# Side-chain replacements in a nanobody designed against a Lacal_2735 family protein

The target is a Lacal_2735 family protein from Hanstruepera, possibly a single domain of it.

Target sequence: MSPQFCKIGNSSPISKKVIKLRKRYKQLIEQAYNISMTDAGLSDILYYKAFKIKKALFESNNRHVAL

Starting nanobody, numbered sequentially along the chain: QVQLVESGGGLVQAGGSLRLSCAASGRTSSISTIGWFRQAQGKEREFVATINLNDGSTYYTNSVKGRFTISRDDATNTVYLQMNSLKPEDTAIYYCAADLGRGDDLFELPLLYDYWGQGTQVTVSS

Structure prediction before any mutation:
């Protein structure tokens, strides 16, 4: 059972943007992996973009901590 | 690896029209999405319009819906932004940008675009 009170300690609304960025990160990692043997140049570009997204997500968490 | 060049900017009176061009070269077959962004003096770069080059779908920010139309010409690797009924609030440097991954969500975020043009100035006088 996943009752409402199990979410109380973490019930702050998660931004739609954050949820979408986490999904996009995973998609980019999968895409980069899948193309790595066929187009290493594109694979590198996609991995770098995924890194930028992960950095942006980390910085968003740090701002919350810094408050 | 991808180069984007905007053109078509200029000075126009309110109510007028301009058509911007974004000419792409280099590894253009890897581009999944072209977006238009704009940056007014002292403001952050903001999303205007996007076109998915795989399925042709388009999206617009609310303030330009019904006035701006994005389109493409695959023969010349060029994307256009037709801007009608221009307002002084549309004054900005306009940039085109290319997303090489899957670009079917979050298209409004500049972070997701891998290549950018140098920009073209659009000035709308009242």
């Amino acid at each position: 059972m996943s009752p409402q009170f199990c979410k109380i300690g973490n019930s702050s609304p998660i931004s739609k943007k954050v949820i979408k960025l986490r999904k996009r990160y995973k998609q980019l990692i999968e895409q980069a992996y899948n193309i790595s043997m066929t187009d290493a140049g594109l694979s590198d570009i996609l991995y770098y973009k995924a890194f930028k997204i992960k950095k942006a997500l980390f910085e968003s968490n740090n701002r919350h901590v810094a408050l | 690896q991808v180069q984007l060049v905007e053109s078509g900017g200029g000075l126009v009176q309110a109510g007028g029209s301009l058509r911007l061009s974004c000419a792409a070269s280099g590894r253009t077959s890897s581009i999944s999405t072209i977006g238009w962004f704009r940056q007014a003096q002292g403001k952050e770069r903001e999303f205007v319009a996007t076109i998915n080059l795989n399925d042709g779908s388009t999206y617009y920010t609310n303030s330009v819906k019904g006035r701006f139309t994005i389109s493409r010409d695959d023969a010349t690797n060029t994307v256009y932004l037709q801007m009608n009924s221009l307002k002084p609030e549309d004054t900005a440097i306009y940039y085109c940008a290319a997303d090489l991954g899957r670009g079917d969500d979050l298209f409004e975020l500049p972070l997701l675009y891998d290549y950018w043009g140098q920009g073209t100035q659009v000035t709308v006088s009242s």

All structures and binding outcomes here are computed predictions, and none has been measured.

## CDR3 along the target's helical surface

The first mutant carries L106I in the nanobody's CDR3 loop, where L106 rests against the target's K20, L21 and R24. The interaction is predicted to gain strength over the starting design. I106 keeps the same neighbors, while the binder's D105 gains contact and a salt bridge with the target's K23. Isoleucine is as nonpolar as leucine but branches closer to the backbone, which may seat the loop so that this charge pair can form. The mutant becomes the current lead.

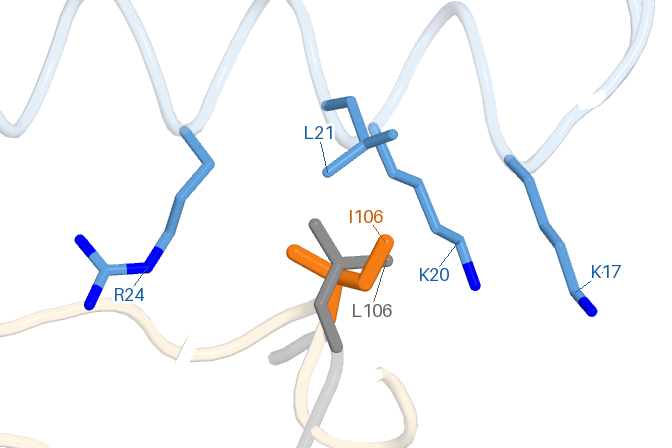
L106I beside the target's K17, K20, L21 and R24, with the old side chain in gray, the new one in orange and target residues in blue. In every panel, a dashed line is a polar contact in that particular model; a bond that most other predictions lack is treated as absent in the text.

The next mutant combines G101W, R102Q and L109M in CDR3. G101 makes a backbone hydrogen bond to the target's R24, R102 makes such bonds to R24 and Q31, and L109 touches the target's L21 and L67. With these replacements, the modelled binder holds the target far less tightly. W101 keeps its bond and lies against the target's R24, Q27, L28 and Q31, and M109 adds the target's K17, but Q102 has no lasting contact. The binder's D105 also loses the target's K23, and its L111 loses I53. The bulky tryptophan may displace the loop, although the three changes cannot be separated. None is kept.

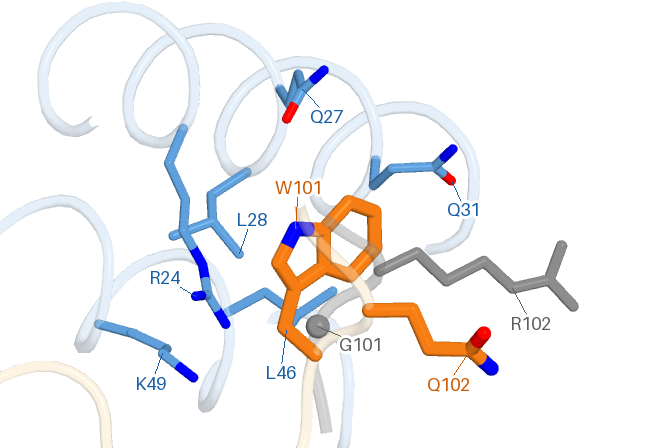
G101W and R102Q with the target's R24, Q27, L28, Q31, L46 and K49.

L112M changes a CDR3 leucine that touches the target's I53 and hydrogen-bonds through the backbone to K49. Predicted affinity goes down. M112 preserves both contacts and reaches the target's R24, and the binder's L100 gains a backbone bond to K49, while its D105 sits less closely against K23. The contacts do not readily explain the decline, though flexible methionine may cost more to hold in place than leucine. The current lead keeps L112.

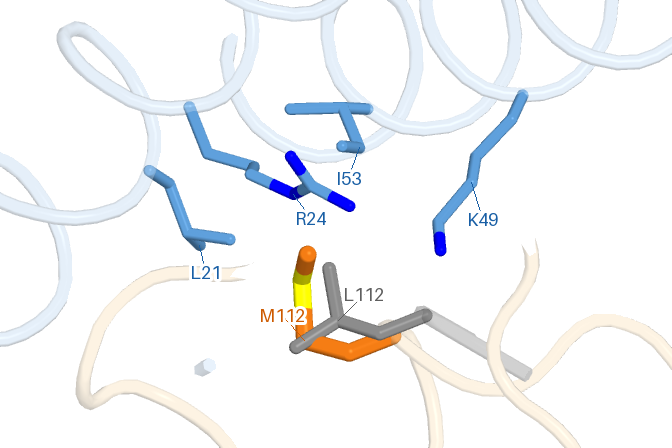
L112M among the target's L21, R24, K49 and I53.

## The charged and nonpolar contacts of CDR3

D99Y, R102G and L112Y together alter the binder's salt bridges from D99 to the target's R24 and K49, the residue that bonds to R24 and Q31, and the leucine beside I53. What they produce in the prediction is much weaker binding. The mutant cannot be placed reliably on the target, so its contacts are unknown. Removing a negative charge from between two basic residues is a plausible cause, but so are a looser backbone at 102 and crowding at 112. The mutant is set aside.

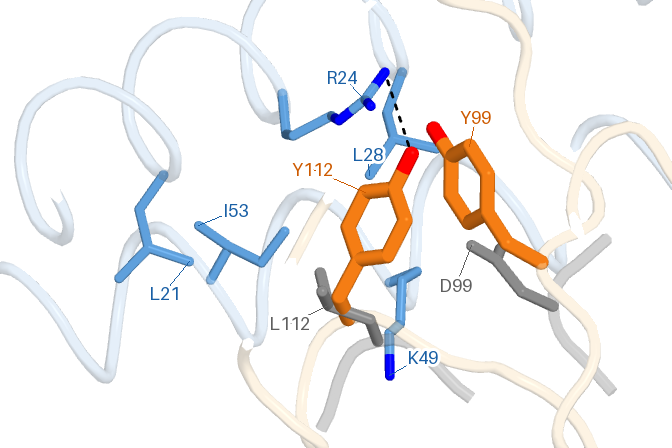
L112Y and D99Y with the target's L21, R24, L28, K49 and I53.

Another CDR3 mutant joins L100N, D105A and L112F. In the current lead, L100 lies against the target's L42 and I45, D105 pairs with K23, and L112 meets K49 and I53. In short, binding is predicted to be far worse. Again no dependable arrangement of the complex emerges. The mutant puts a polar amide at a nonpolar patch, removes a charge partner and enlarges a buried-looking contact residue, and any of these could contribute. The current lead stands.

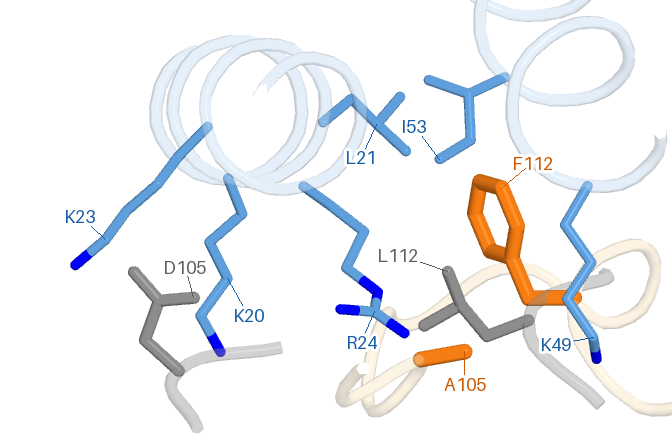
L112F and D105A with the target's K20, L21, K23, R24, K49 and I53.

## CDR1 and the middle of CDR3

S32F, G101S and L111E span two loops. S32 in CDR1 makes no consistent contact, while in CDR3, G101 bonds to the target's R24 and L111 touches I53. The computed verdict is binding greatly weakened relative to the current lead. F32 remains out of contact, S101 hydrogen-bonds to the target's R24 and K49 and touches L28, and E111 trades I53 for a salt bridge with the target's K17. Elsewhere, the binder's E108 pairs with the target's K20, and its I106 gains a backbone bond to R24 but leaves L21. The new polar bonds apparently fail to repay the lost nonpolar contacts or a shift in the loop. These replacements are dropped.

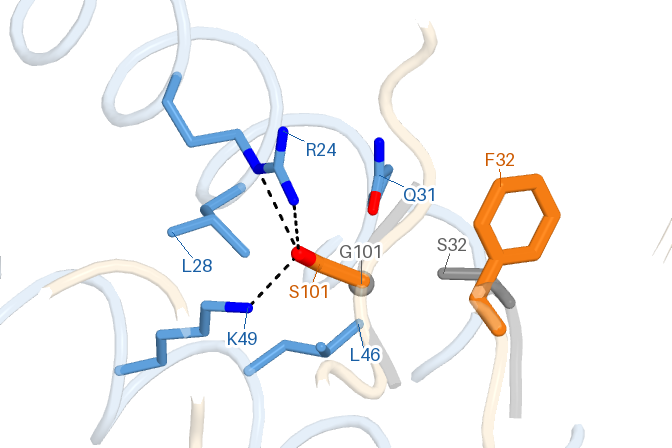
G101S and S32F, with the target's R24, L28, Q31, L46 and K49.

R102K exchanges one basic residue for another at the CDR3 position that makes backbone bonds to the target's R24 and Q31. The modelled interaction keeps about the strength of the current lead. K102 makes both bonds, which suggests that they do not need arginine's guanidinium group. R102 stays.

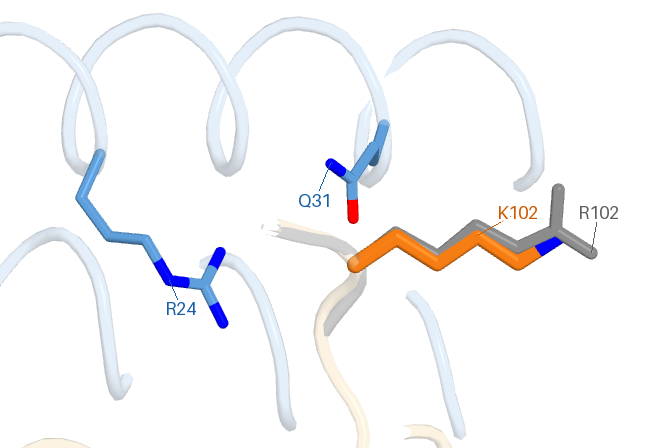
R102K beside the target's R24 and Q31.

S30N changes a CDR1 serine that only grazes the target's D39 and L42. With this replacement, the binder is expected to hold the target about as tightly as before. The larger N30 settles against L42, but a polar amide beside a leucine probably offers little. The current lead is unchanged.

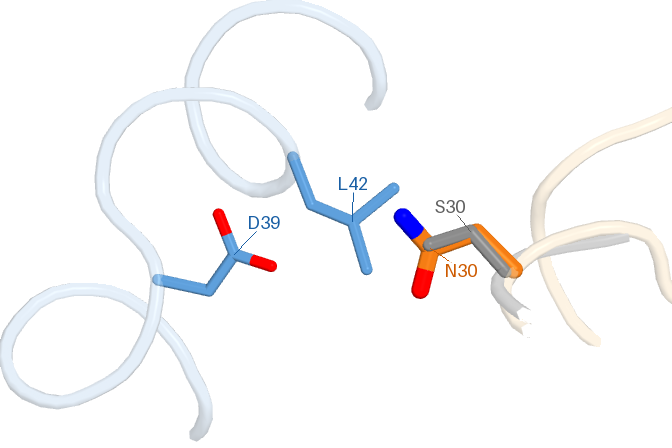
S30N near the target's D39 and L42.

## The surfaces around target residues L21, I45 and I53

L100N, I106K and D114S all fall in CDR3. L100 covers the target's L42 and I45, I106 meets K20, L21 and R24, and D114 touches I45 and forms a salt bridge with K49. Predicted affinity falls steeply. No trustworthy bound structure is obtained. A lysine at 106 would bring positive charge to an already basic patch, while the other changes remove a nonpolar contact and an acidic partner. Both mutants containing L100N fare badly, but neither isolates it. This one is discarded.

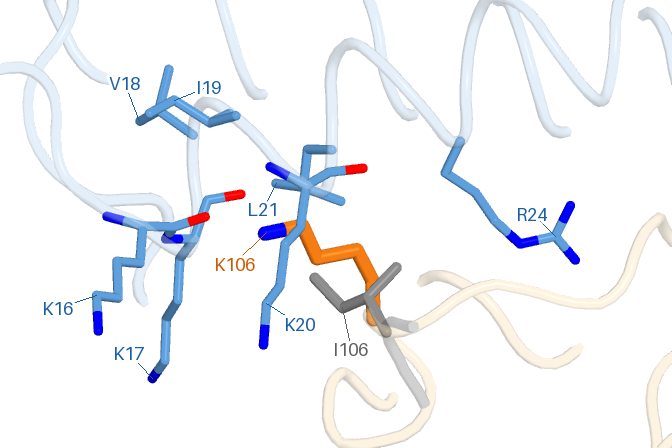
I106K, laid onto the earlier design's pose, with the target's K17, K20, L21 and R24.

L109S acts alone on the CDR3 leucine that touches the target's L21 and L67. The result is much weaker computed binding. S109 makes no persistent contact, and the binder's D105 loosens against the target's K23, although its L111 picks up the target's L21 and A56. Serine is probably too small and polar to cover this patch, and the neighboring leucine seems unable to compensate. L109 is retained.

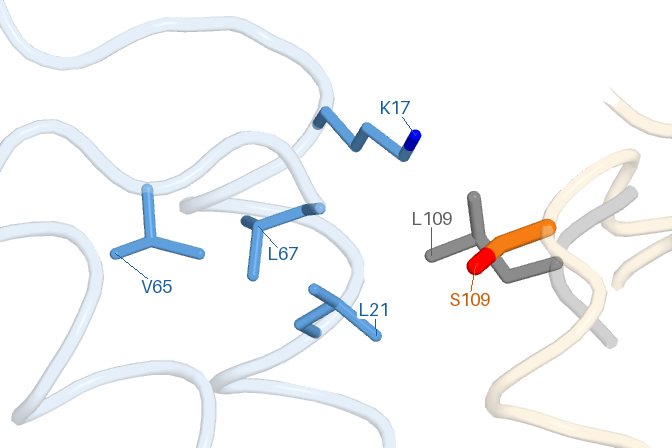
L109S with the target's K17, L21, V65 and L67.

The next mutant combines S30N and S32N in CDR1 with L111I in CDR3. S30 brushes the target's D39 and L42, S32 has no regular partner, and L111 rests on the target's I53. Put briefly, the prediction is for better binding. N30 meets L42, N32 stays out of contact, and I111 touches the target's K52 as well as I53, while the binder's L112 leaves I53. Since S30N alone made little difference, a closer fit of isoleucine against the helix is an attractive explanation, but an indirect effect of N32 or of the combination is also possible. This mutant, which still carries I106, becomes the current lead.

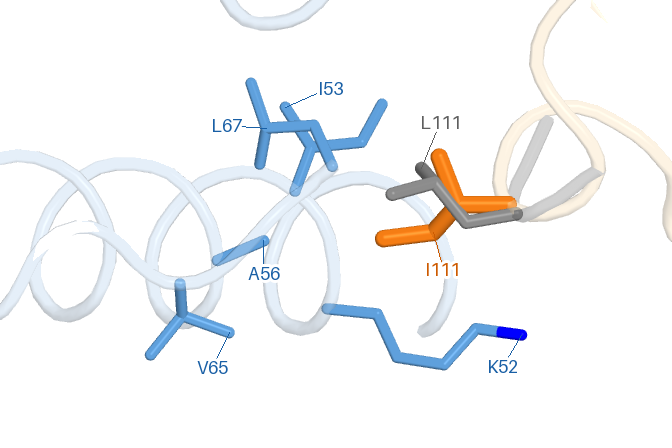
L111I with the target's K52, I53, A56, V65 and L67.

## The loop around target residue R24

L112M is now made in this new background, where the binder's L112 touches the target's R24 and keeps its backbone bond to K49. Binding is judged, by prediction, to be weakened relative to the current lead. M112 adds the target's L21 and I53, and the binder's L100 again bonds to K49. However, the binder's D105 loses a backbone bond to K20, and its I106 leaves L21. In both backgrounds methionine gains contacts while D105 gives one up, so it may unsettle the rest of the loop. Leucine stays.

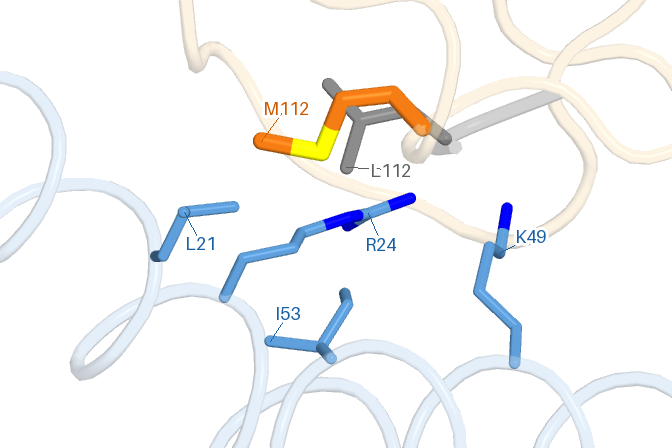
L112M with the target's L21, R24, K49 and I53.

S29F, R102K and D104E change a CDR1 serine with no stable contact, the CDR3 arginine bonded to the target's R24 and Q31, and a CDR3 aspartate that skims K23. The interaction is expected to remain about as strong. F29 finds no partner, K102 keeps both backbone bonds, and E104 only brushes the target's K23 and Q27. Little changes at the interface, probably because the replacements are either peripheral or conservative. They are not carried forward.

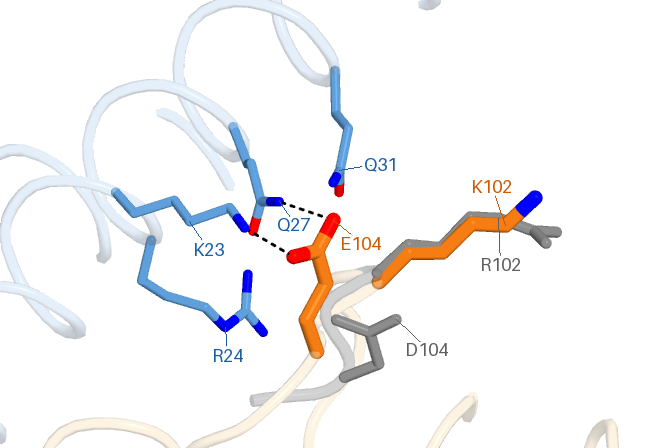
R102K and D104E near the target's K23, R24, Q27 and Q31.

R102K is then made alone in the current lead, where R102 still bonds to the target's R24 and Q31. The modelled binder holds the target about equally tightly. K102 keeps the backbone bond to Q31 but not the one to R24, suggesting that the latter contributes little. The current lead keeps its arginine.

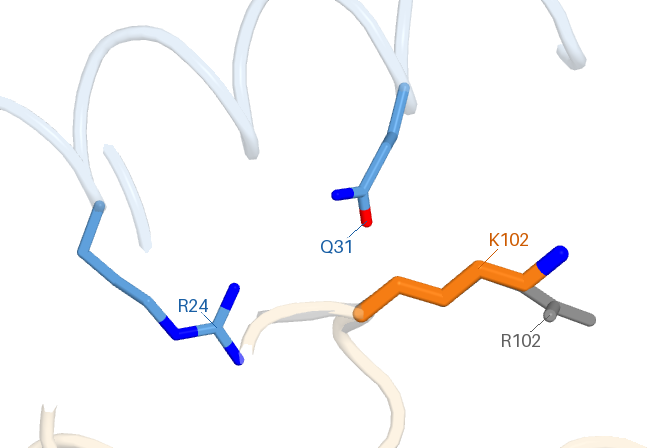
R102K with the target's R24 and Q31.

G101V adds a branched side chain to the CDR3 glycine that bonds to the target's R24. Computed affinity drops sharply. V101 touches the target's L28 and L46 but loses the R24 bond, while the binder's R102 loses its bond to Q31 and its D114 leaves I45. Glycine probably permits a close approach or a backbone shape that other residues cannot match. This would also fit the mutants containing tryptophan and serine here, though only valine is tested alone. G101 is retained.

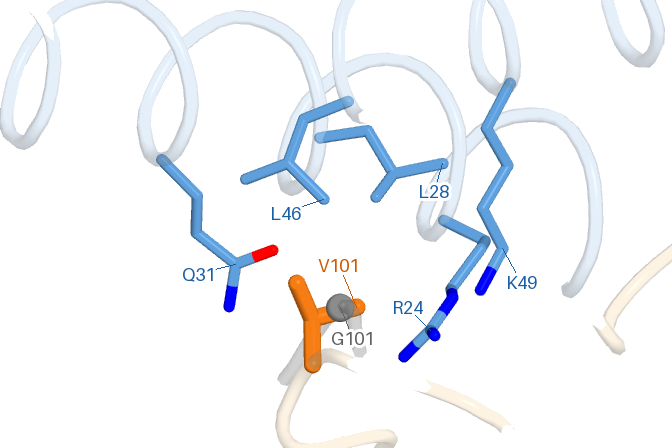
G101V among the target's R24, L28, Q31, L46 and K49.

## The patch beside target residue K17

L109Y places an aromatic ring in CDR3 where leucine now touches the target's K17 and L21. It produces essentially unaltered predicted binding. Y109 lies against K17 and K20 instead, and the binder's E108 gains a salt bridge with K20 as its D105 loses a backbone bond to that lysine. Unlike serine, tyrosine offers a broad surface for the target's side chains, which may offset the loss of L21. The current lead stands.

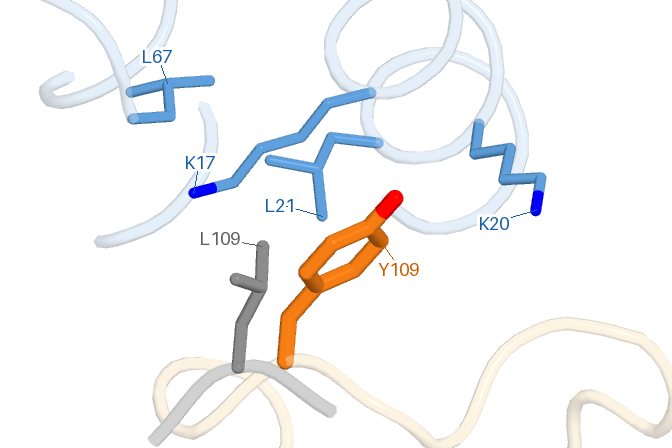
L109Y with the target's K17, K20, L21 and L67.

## The assembled interface

The best design overall carries S30N, S32N, L106I and L111I. It is predicted to bind better than the starting nanobody, and its modelled interface is moderately confident.

Final sequence: QVQLVESGGGLVQAGGSLRLSCAASGRTSNINTIGWFRQAQGKEREFVATINLNDGSTYYTNSVKGRFTISRDDATNTVYLQMNSLKPEDTAIYYCAADLGRGDDIFELPILYDYWGQGTQVTVSS

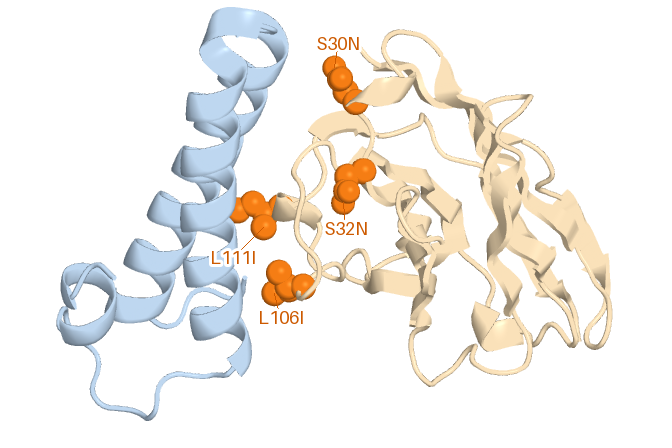
The final complex, with the target in pale blue, the binder in pale orange and the side chains that differ from the start as orange spheres.

The predictions favor a CDR3 that answers this basic, helical surface with both acidic and nonpolar side chains. The binder's D99 pairs with the target's R24 and K49, D105 with K23, and D114 with K49. In CDR1, R27 pairs with the target's D39. These charges look worth preserving, although none is tested alone.

Among the binder's nonpolar positions, the predictions favor isoleucine at 106 beside the target's K20 and L21, and leucine over methionine at 112. Position 109 appears to need a sizeable side chain, with leucine or tyrosine serving. With less direct evidence, they support leucine at 100 against the target's L42 and isoleucine at 111 against K52 and I53. Glycine is preferred at 101, while 102 accepts arginine or lysine.

The changes to avoid, on these predictions, are a side chain at 101, a small polar residue at 109, and combinations that strip away acidic and nonpolar contacts together. An added contact is a poor guide to predicted affinity when the rest of the loop gives up its own.